Mutating a nanobody against a Dclasvirinae head-to-tail adaptor

Target, the head-to-tail adaptor or possibly one domain of it: MASEADVQLFKTHLSGVDGIWEDSKISDTIDALGSVSKAVRAYWSEVVNTTYLLTDVSESGSSRNATIIYRNAMEQLQRWDGIIKEEDAKQEAETVGTVRFNRISRNFSS

Starting nanobody: QVQLQESGGGLVQAGGSLRLSCAASGNTSSIYVMGWYRQAPGKEREFVAAINRSGFTVYADSVKGRFTISRDNAKNTVYLQMNSLKPEDTAVYYCASDTLDYWGQGTQVTVSS

This is the structural model for those sequences.
Amino acid sequence: MASEADVQLFKTHLSGVDGIWEDSKISDTIDALGSVSKAVRAYWSEVVNTTYLLTDVSESGSSRNATIIYRNAMEQLQRWDGIIKEEDAKQEAETVGTVRFNRISRNFSS
Amino acid sequence: QVQLQESGGGLVQAGGSLRLSCAASGNTSSIYVMGWYRQAPGKEREFVAAINRSGFTVYADSVKGRFTISRDNAKNTVYLQMNSLKPEDTAVYYCASDTLDYWGQGTQVTVSS
Repeated sequence: MASEADVQLFKTHLSGVDGIWEDSKISDTIDALGSVSKAVRAYWSEVVNTTYLLTDVSESGSSRNATIIYRNAMEQLQRWDGIIKEEDAKQEAETVGTVRFNRISRNFSS
Repeated sequence: QVQLQESGGGLVQAGGSLRLSCAASGNTSSIYVMGWYRQAPGKEREFVAAINRSGFTVYADSVKGRFTISRDNAKNTVYLQMNSLKPEDTAVYYCASDTLDYWGQGTQVTVSS
């Protein structure tokens, strides 16, 4: 369940970006995807998908401003892919460690 | 097979407002994104705003806070509400969609100082 803290963390990651999602969409996306980082990536994916079409309208290259927005959003997607990959690896190690420690840590009793 | 028709341009004093419309017809179910570009004499065509099927919007920095893009799904129409207009907003405004490699016809907006 997305918390108010999760929604604020999302907004912090998008500090300086105007026109981000409303709180309800942020919360619903965090719930659907299971993490704030994945929701931030989904935001940048929506920017990419909303700006892509207007980069190839003519041979003259008349869509340069949309291209800049699109390219910046693609850079953010790649950055957040890396962040998510690292977080997933850390969570997987903690989950595996917890299961192993539950079987073995009864032997270590603190 | 999608056709776009712009309307709503005109002459307005600086500080005034206009609302542009772009009506899409034909095979409109395939349209995911619609948007607006503008071109002033002697300048390159520039992105103004876009809106996708879910209502998500993107704006160029030069217009955010002053322009609002919206859509009416029942009419397959996208609107550009332009407030606090400046002489530098003078341009031909073109509608575009993601399903086609061509522009609408354009509508002239002239903002006098």

The site was largely helical, with target residues Y43, E46, V47, T50, T51, L53, L54, V57 and I69 lying near a loop bearing W21. The starting binder met it with its CDRs, chiefly CDR2, and with framework residues Y37, E44, F47 and W103. Numbering is sequential along each chain, not by an antibody scheme. All structures and outcomes here were computed, not measured. Each variant was made from, and compared with, the best design so far, called the parent.

F56H/Y59K was predicted to reduce affinity. In the parent's CDR2, F56 lay against target W21, Y43, E46, V47 and T50, while Y59 only grazed target I69. The variant had no reliable pose. A polar histidine may have suited that mostly nonpolar patch poorly, though the lysine could also have contributed. The starting design remained the parent.

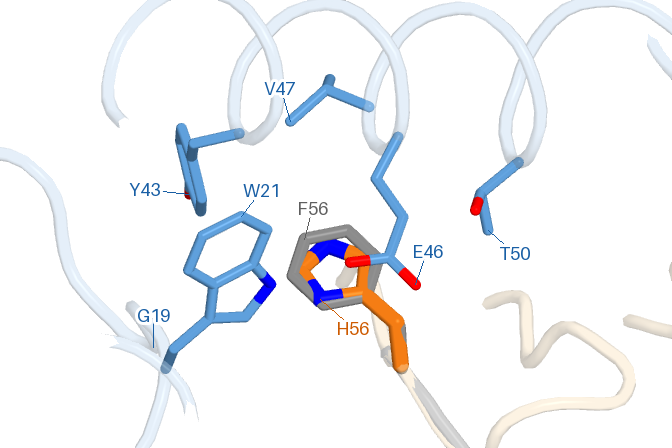
F56H overlaid on the parent's pose near target W21, Y43, E46, V47 and T50, with the old side chain gray, the new one orange and target residues blue. Each close-up shows one of several predicted models, with close polar atoms joined by dashes; the description keeps to bonds found in a majority of the models.

F56V/T57K was predicted to bind more tightly than the parent. Valine kept the phenylalanine's contacts except target T50, so an aromatic ring appeared unnecessary. K57 reached target G19, where threonine had made no steady contact. Binder Y32 gained a hydrogen bond to target E46, while binder S54 exchanged its bond to E46 for packing and formed a backbone hydrogen bond to target W21. The smaller valine may have let CDR2 settle differently. Both mutations were kept.

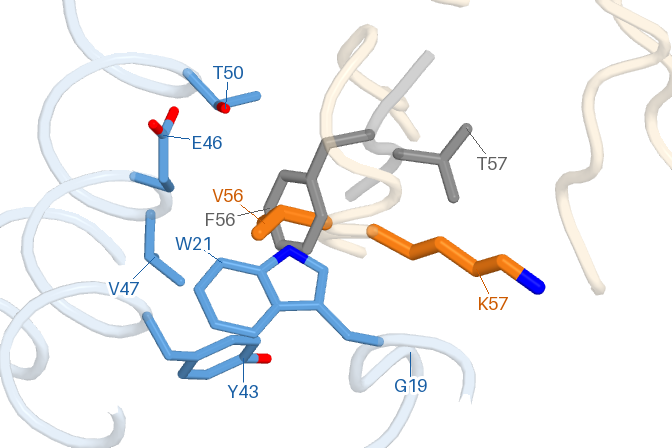
F56V/T57K with target G19, W21, Y43, E46, V47 and T50.

After S54R/D101E, modelled binding moved sharply downward. Binder S54 had sat against target E46 with its backbone bonded to W21, whereas D101 in CDR3 had no steady partner. No dependable pose emerged. Arginine might have paired with E46, but was perhaps too long for the serine's place. The pair was dropped.

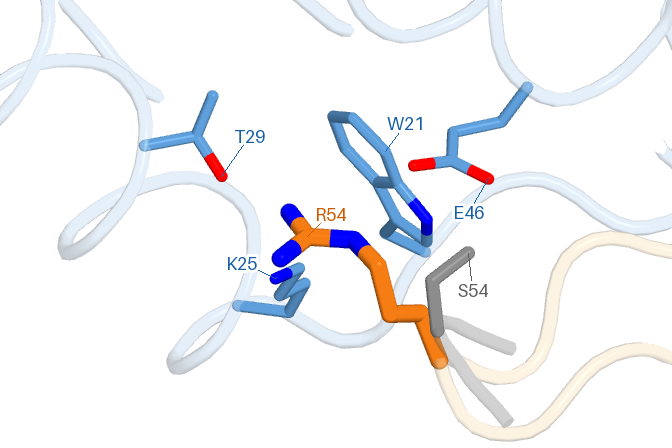
S54R overlaid on the parent's pose near target W21, K25 and E46.

For S97Y/D101T, predicted binding was much lower. Both positions lie in CDR3, where S97 had only brushed target V57 and D101 made no lasting contact. The variant could not be placed with confidence, and such sparse contacts did not explain the loss. The parent stood.

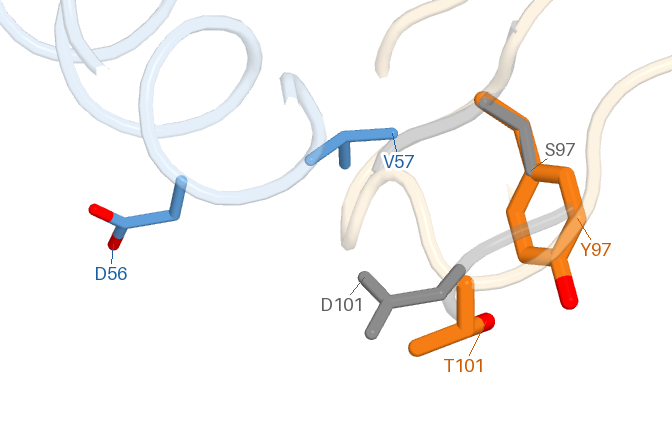
S97Y/D101T overlaid on the parent's pose near target D56 and V57.

V58I/D98V was classed as affinity-enhancing in the prediction. In CDR2, the longer I58 retained target T51 and I69 and added L54. In CDR3, D98 had rested against target L53, and valine instead met L54 and V57. Trading a carboxylate for a hydrocarbon plausibly suited this nonpolar surface, although the two effects were not separated. Binder K57 also gained a salt bridge to target E22, while binder V33 lost L53 and L54 and binder Y37 lost its hydrogen bond to the L54 backbone. This became the parent.

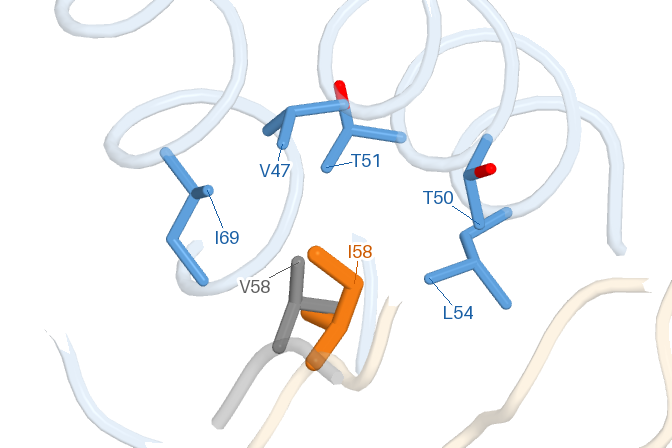
V58I with target V47, T50, T51, L54 and I69.

A50Y/G55I was a strongly affinity-reducing change in the model. In CDR2, A50 had fitted against target L54, and G55 had skimmed target G19 and W21. No trustworthy pose was found. Tyrosine may have overfilled the alanine's space, or the beta-branched isoleucine may have strained the turn. Neither was retained.

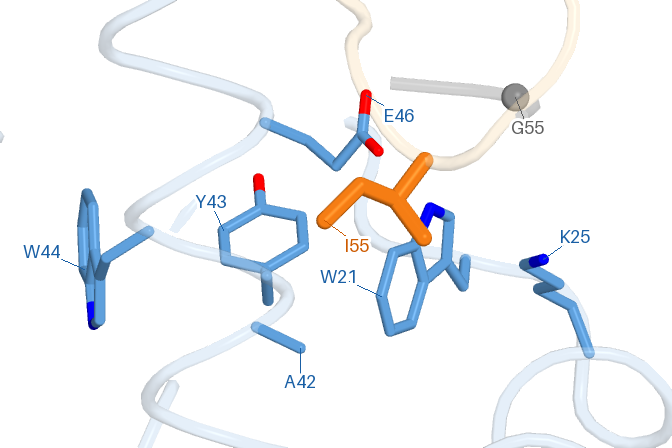
G55I overlaid on the parent's pose near target W21, Y43 and E46.

L100H/D101M was predicted to bind far more loosely than the parent. Neither CDR3 residue had held a steady contact, and the variant's pose was uncertain, so the interface offered no explanation. Every variant replacing D101 had now fared badly, hinting at a role in loop shape, but each carried a second mutation. The parent was unchanged.

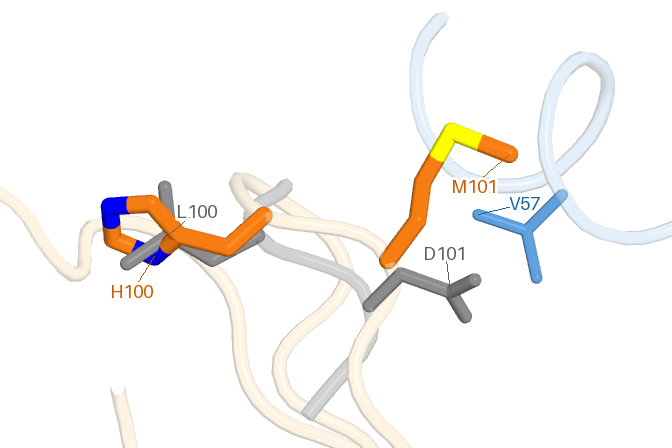
L100H/D101M near target V57.

With Y32K/N52H, computed binding fell steeply. Y32 in CDR1 had hydrogen-bonded to target E46 and leaned on L53, and N52 in CDR2 had bonded to both E46 and T50. The complex was no longer confidently predicted. Lysine and histidine can donate hydrogen bonds, but perhaps not with the geometry this polar cluster needed. The variant was set aside.

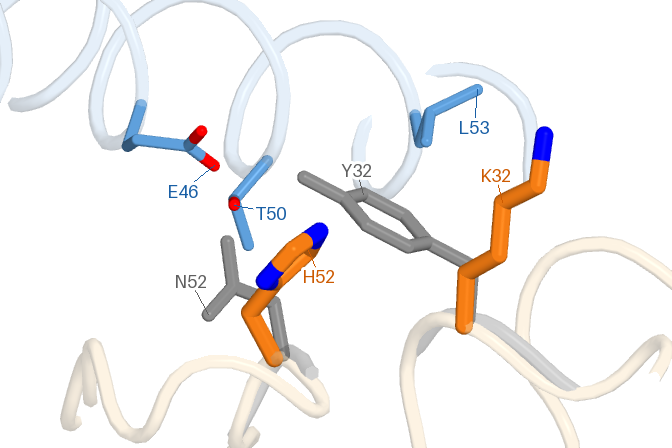
Y32K/N52H overlaid on the parent's pose near target E46, T50 and L53.

For N52L/K57Y, expected binding was much lower, and no firm pose was obtained. Leucine resembles asparagine in size but could not supply its hydrogen bonds to target E46 and T50. Tyrosine removed the charge with which binder K57, lying by target G19, had paired with E22. Either change could have mattered, and both were discarded.

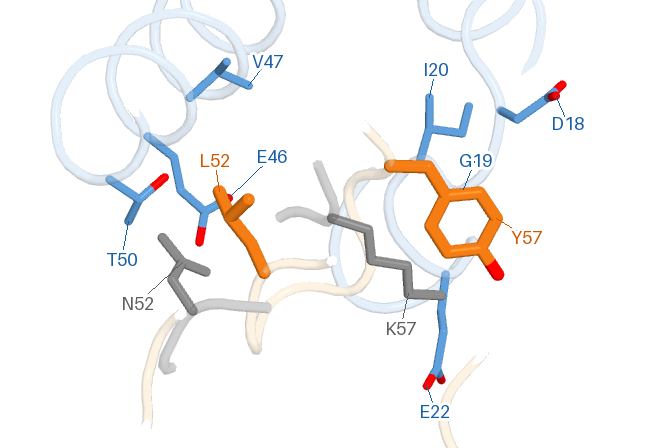
N52L/K57Y with target G19, E22, E46 and T50.

Y32V/I58W came out as strongly affinity-reducing in the model, without a credible pose. Valine lacked the tyrosine's hydroxyl and reach toward target E46 and L53. Tryptophan may have been too bulky for the space that binder I58 filled among target T51, L54 and I69. The parent stayed.

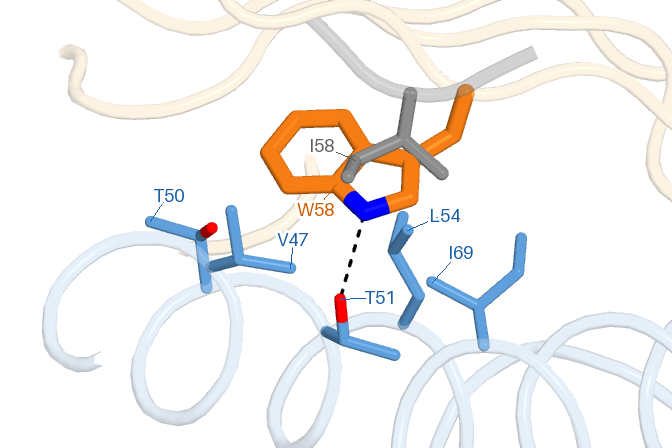
I58W with target T50, T51, L54 and I69.

V56A/T99I was predicted to lower affinity greatly. Binder V56 had nestled against target W21, Y43, E46 and V47, and T99 in CDR3 against L53. The variant's placement was unresolved. Alanine may have left too little side chain to fill the patch, though the isoleucine could not be excluded as a cause. Neither was carried forward.

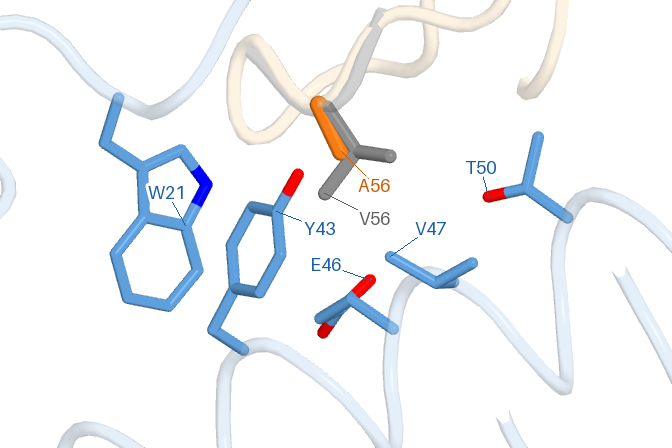
V56A overlaid on the parent's pose near target W21, Y43, E46 and V47.

V33T/S54P was likely a far looser binder, according to the model, and gave no reliable pose. V33 in CDR1 had touched target T50, and binder S54 had hydrogen-bonded to target W21, including through its backbone. Proline lacks both a hydroxyl and a backbone NH and could have bent the turn, while threonine added polarity at a packing position. The pair was dropped.

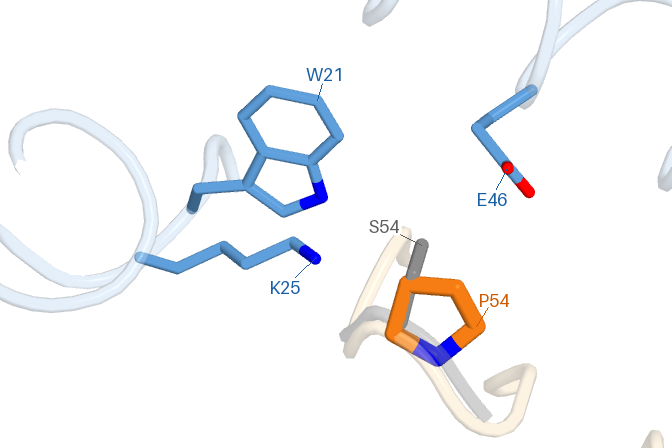
S54P overlaid on the parent's pose near target W21, K25 and E46.

After V33F/V98A, modelled binding dropped a long way. No convincing complex was found. Phenylalanine may have crowded target T50, which binder V33 had already reached, and alanine would have covered less of target L54 and V57 than binder V98 did. Both valines stayed.

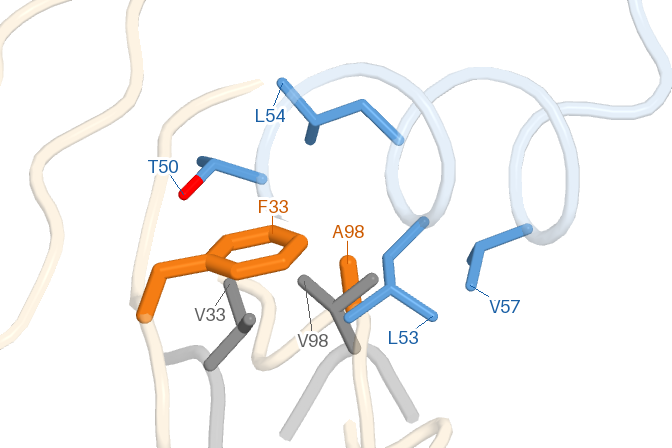
V33F/V98A with target T50, L53, L54 and V57.

For G55L/T99Q, predicted binding was higher. Binder L55 only grazed target W21, and Q99 lay against target L53 as threonine had. Binder K57 lost G19 and its E22 salt bridge, and binder W103 lost target V57, so the contacts did not account for the gain. The result did suggest that position 55 need not be glycine and that the salt bridge was dispensable. This became the parent.

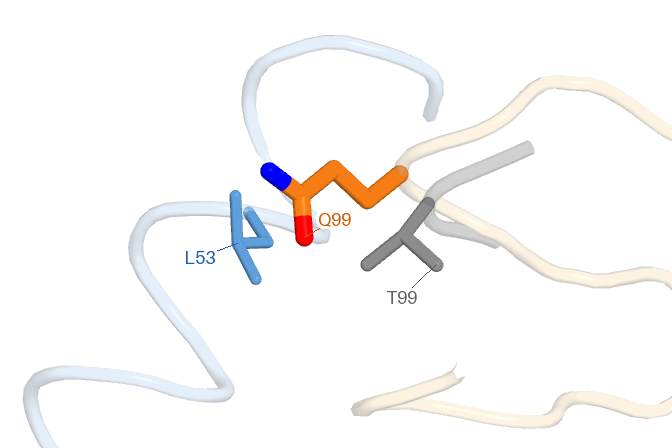
T99Q beside target L53.

Y59F/L100H was classed as a predicted gain in affinity. Binder F59, like the tyrosine, just brushed target N65, and H100 had no steady contact. Binder K57 regained target G19 and W103 regained target V57, so any benefit was probably indirect. That L100H was tolerated here pointed toward D101M in the earlier loss, although the parent differed. Both mutations were kept.

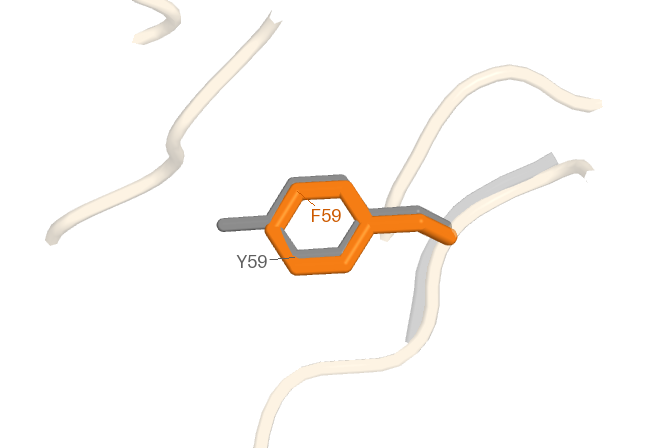
Y59F, with no target residue close enough to be drawn.

A50W/S54W was predicted to be strongly affinity-reducing. Binder W50 kept target L54 and added A66. Binder W54 kept the backbone bond to target W21 and the packing on E46, but lost the hydrogen bond that serine had by then regained to E46. Elsewhere, binder V33, I58 and F59 picked up target L54, T50 and D18, respectively, while binder Y37, F47 and I58 lost V57, L54 and T51. The large rings appeared to displace the binder from a better fit, and the variant was discarded.

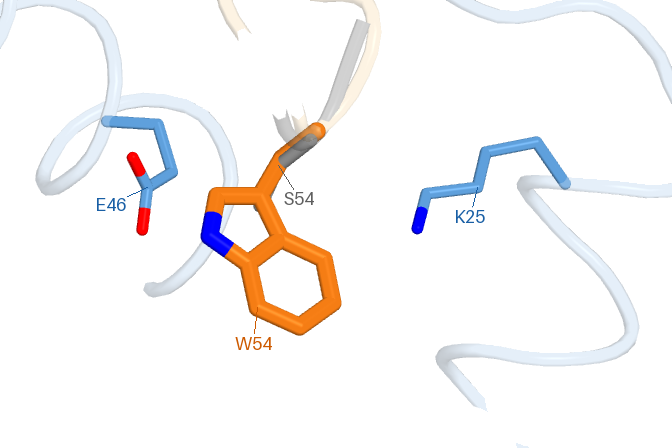
S54W with target K25 and E46.

The best design carried G55L/F56V/T57K/V58I/Y59F/D98V/T99Q/L100H. Its interface was confidently modelled, and it was predicted to bind far better than the start.

Final nanobody: QVQLQESGGGLVQAGGSLRLSCAASGNTSSIYVMGWYRQAPGKEREFVAAINRSLVKIFADSVKGRFTISRDNAKNTVYLQMNSLKPEDTAVYYCASVQHDYWGQGTQVTVSS

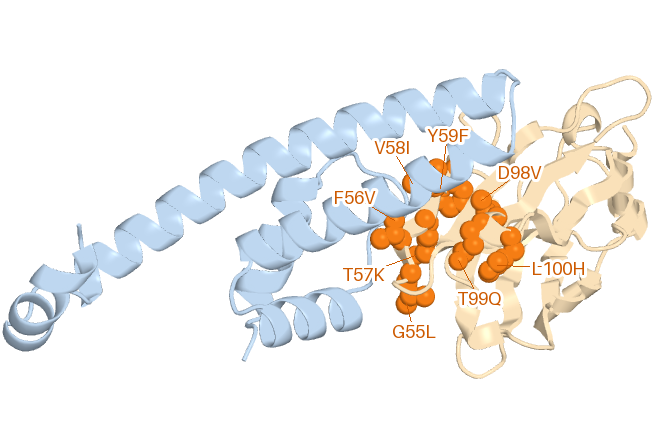
The whole final complex, with the target pale blue, the binder pale orange and side chains that differ from the start as orange spheres.

Because mutations came in pairs, the preferences at single positions remain inferences. The predictions favored hydrogen-bonding side chains around target E46, supplied by binder Y32, N52 and S54, with N52 also bonding to target T50 and the S54 backbone to W21. They favored medium-sized aliphatic residues on the neighbouring surface: binder V56 against target W21, Y43 and V47, V33 against T50, I58 against T51, L54 and I69, and V98 against L53, L54 and V57. A small binder A50 and framework F47 covered target L54, binder Y37 and W103 met V57, and binder K57 and Q99 lay against G19 and L53.

The predictions argued against large rings at binder positions 33, 50 and 58, alanine at 56 or 98, and replacing Y32, N52, S54 or the non-contacting D101. Overall, they favored close, modestly sized nonpolar packing around an intact polar cluster at target E46.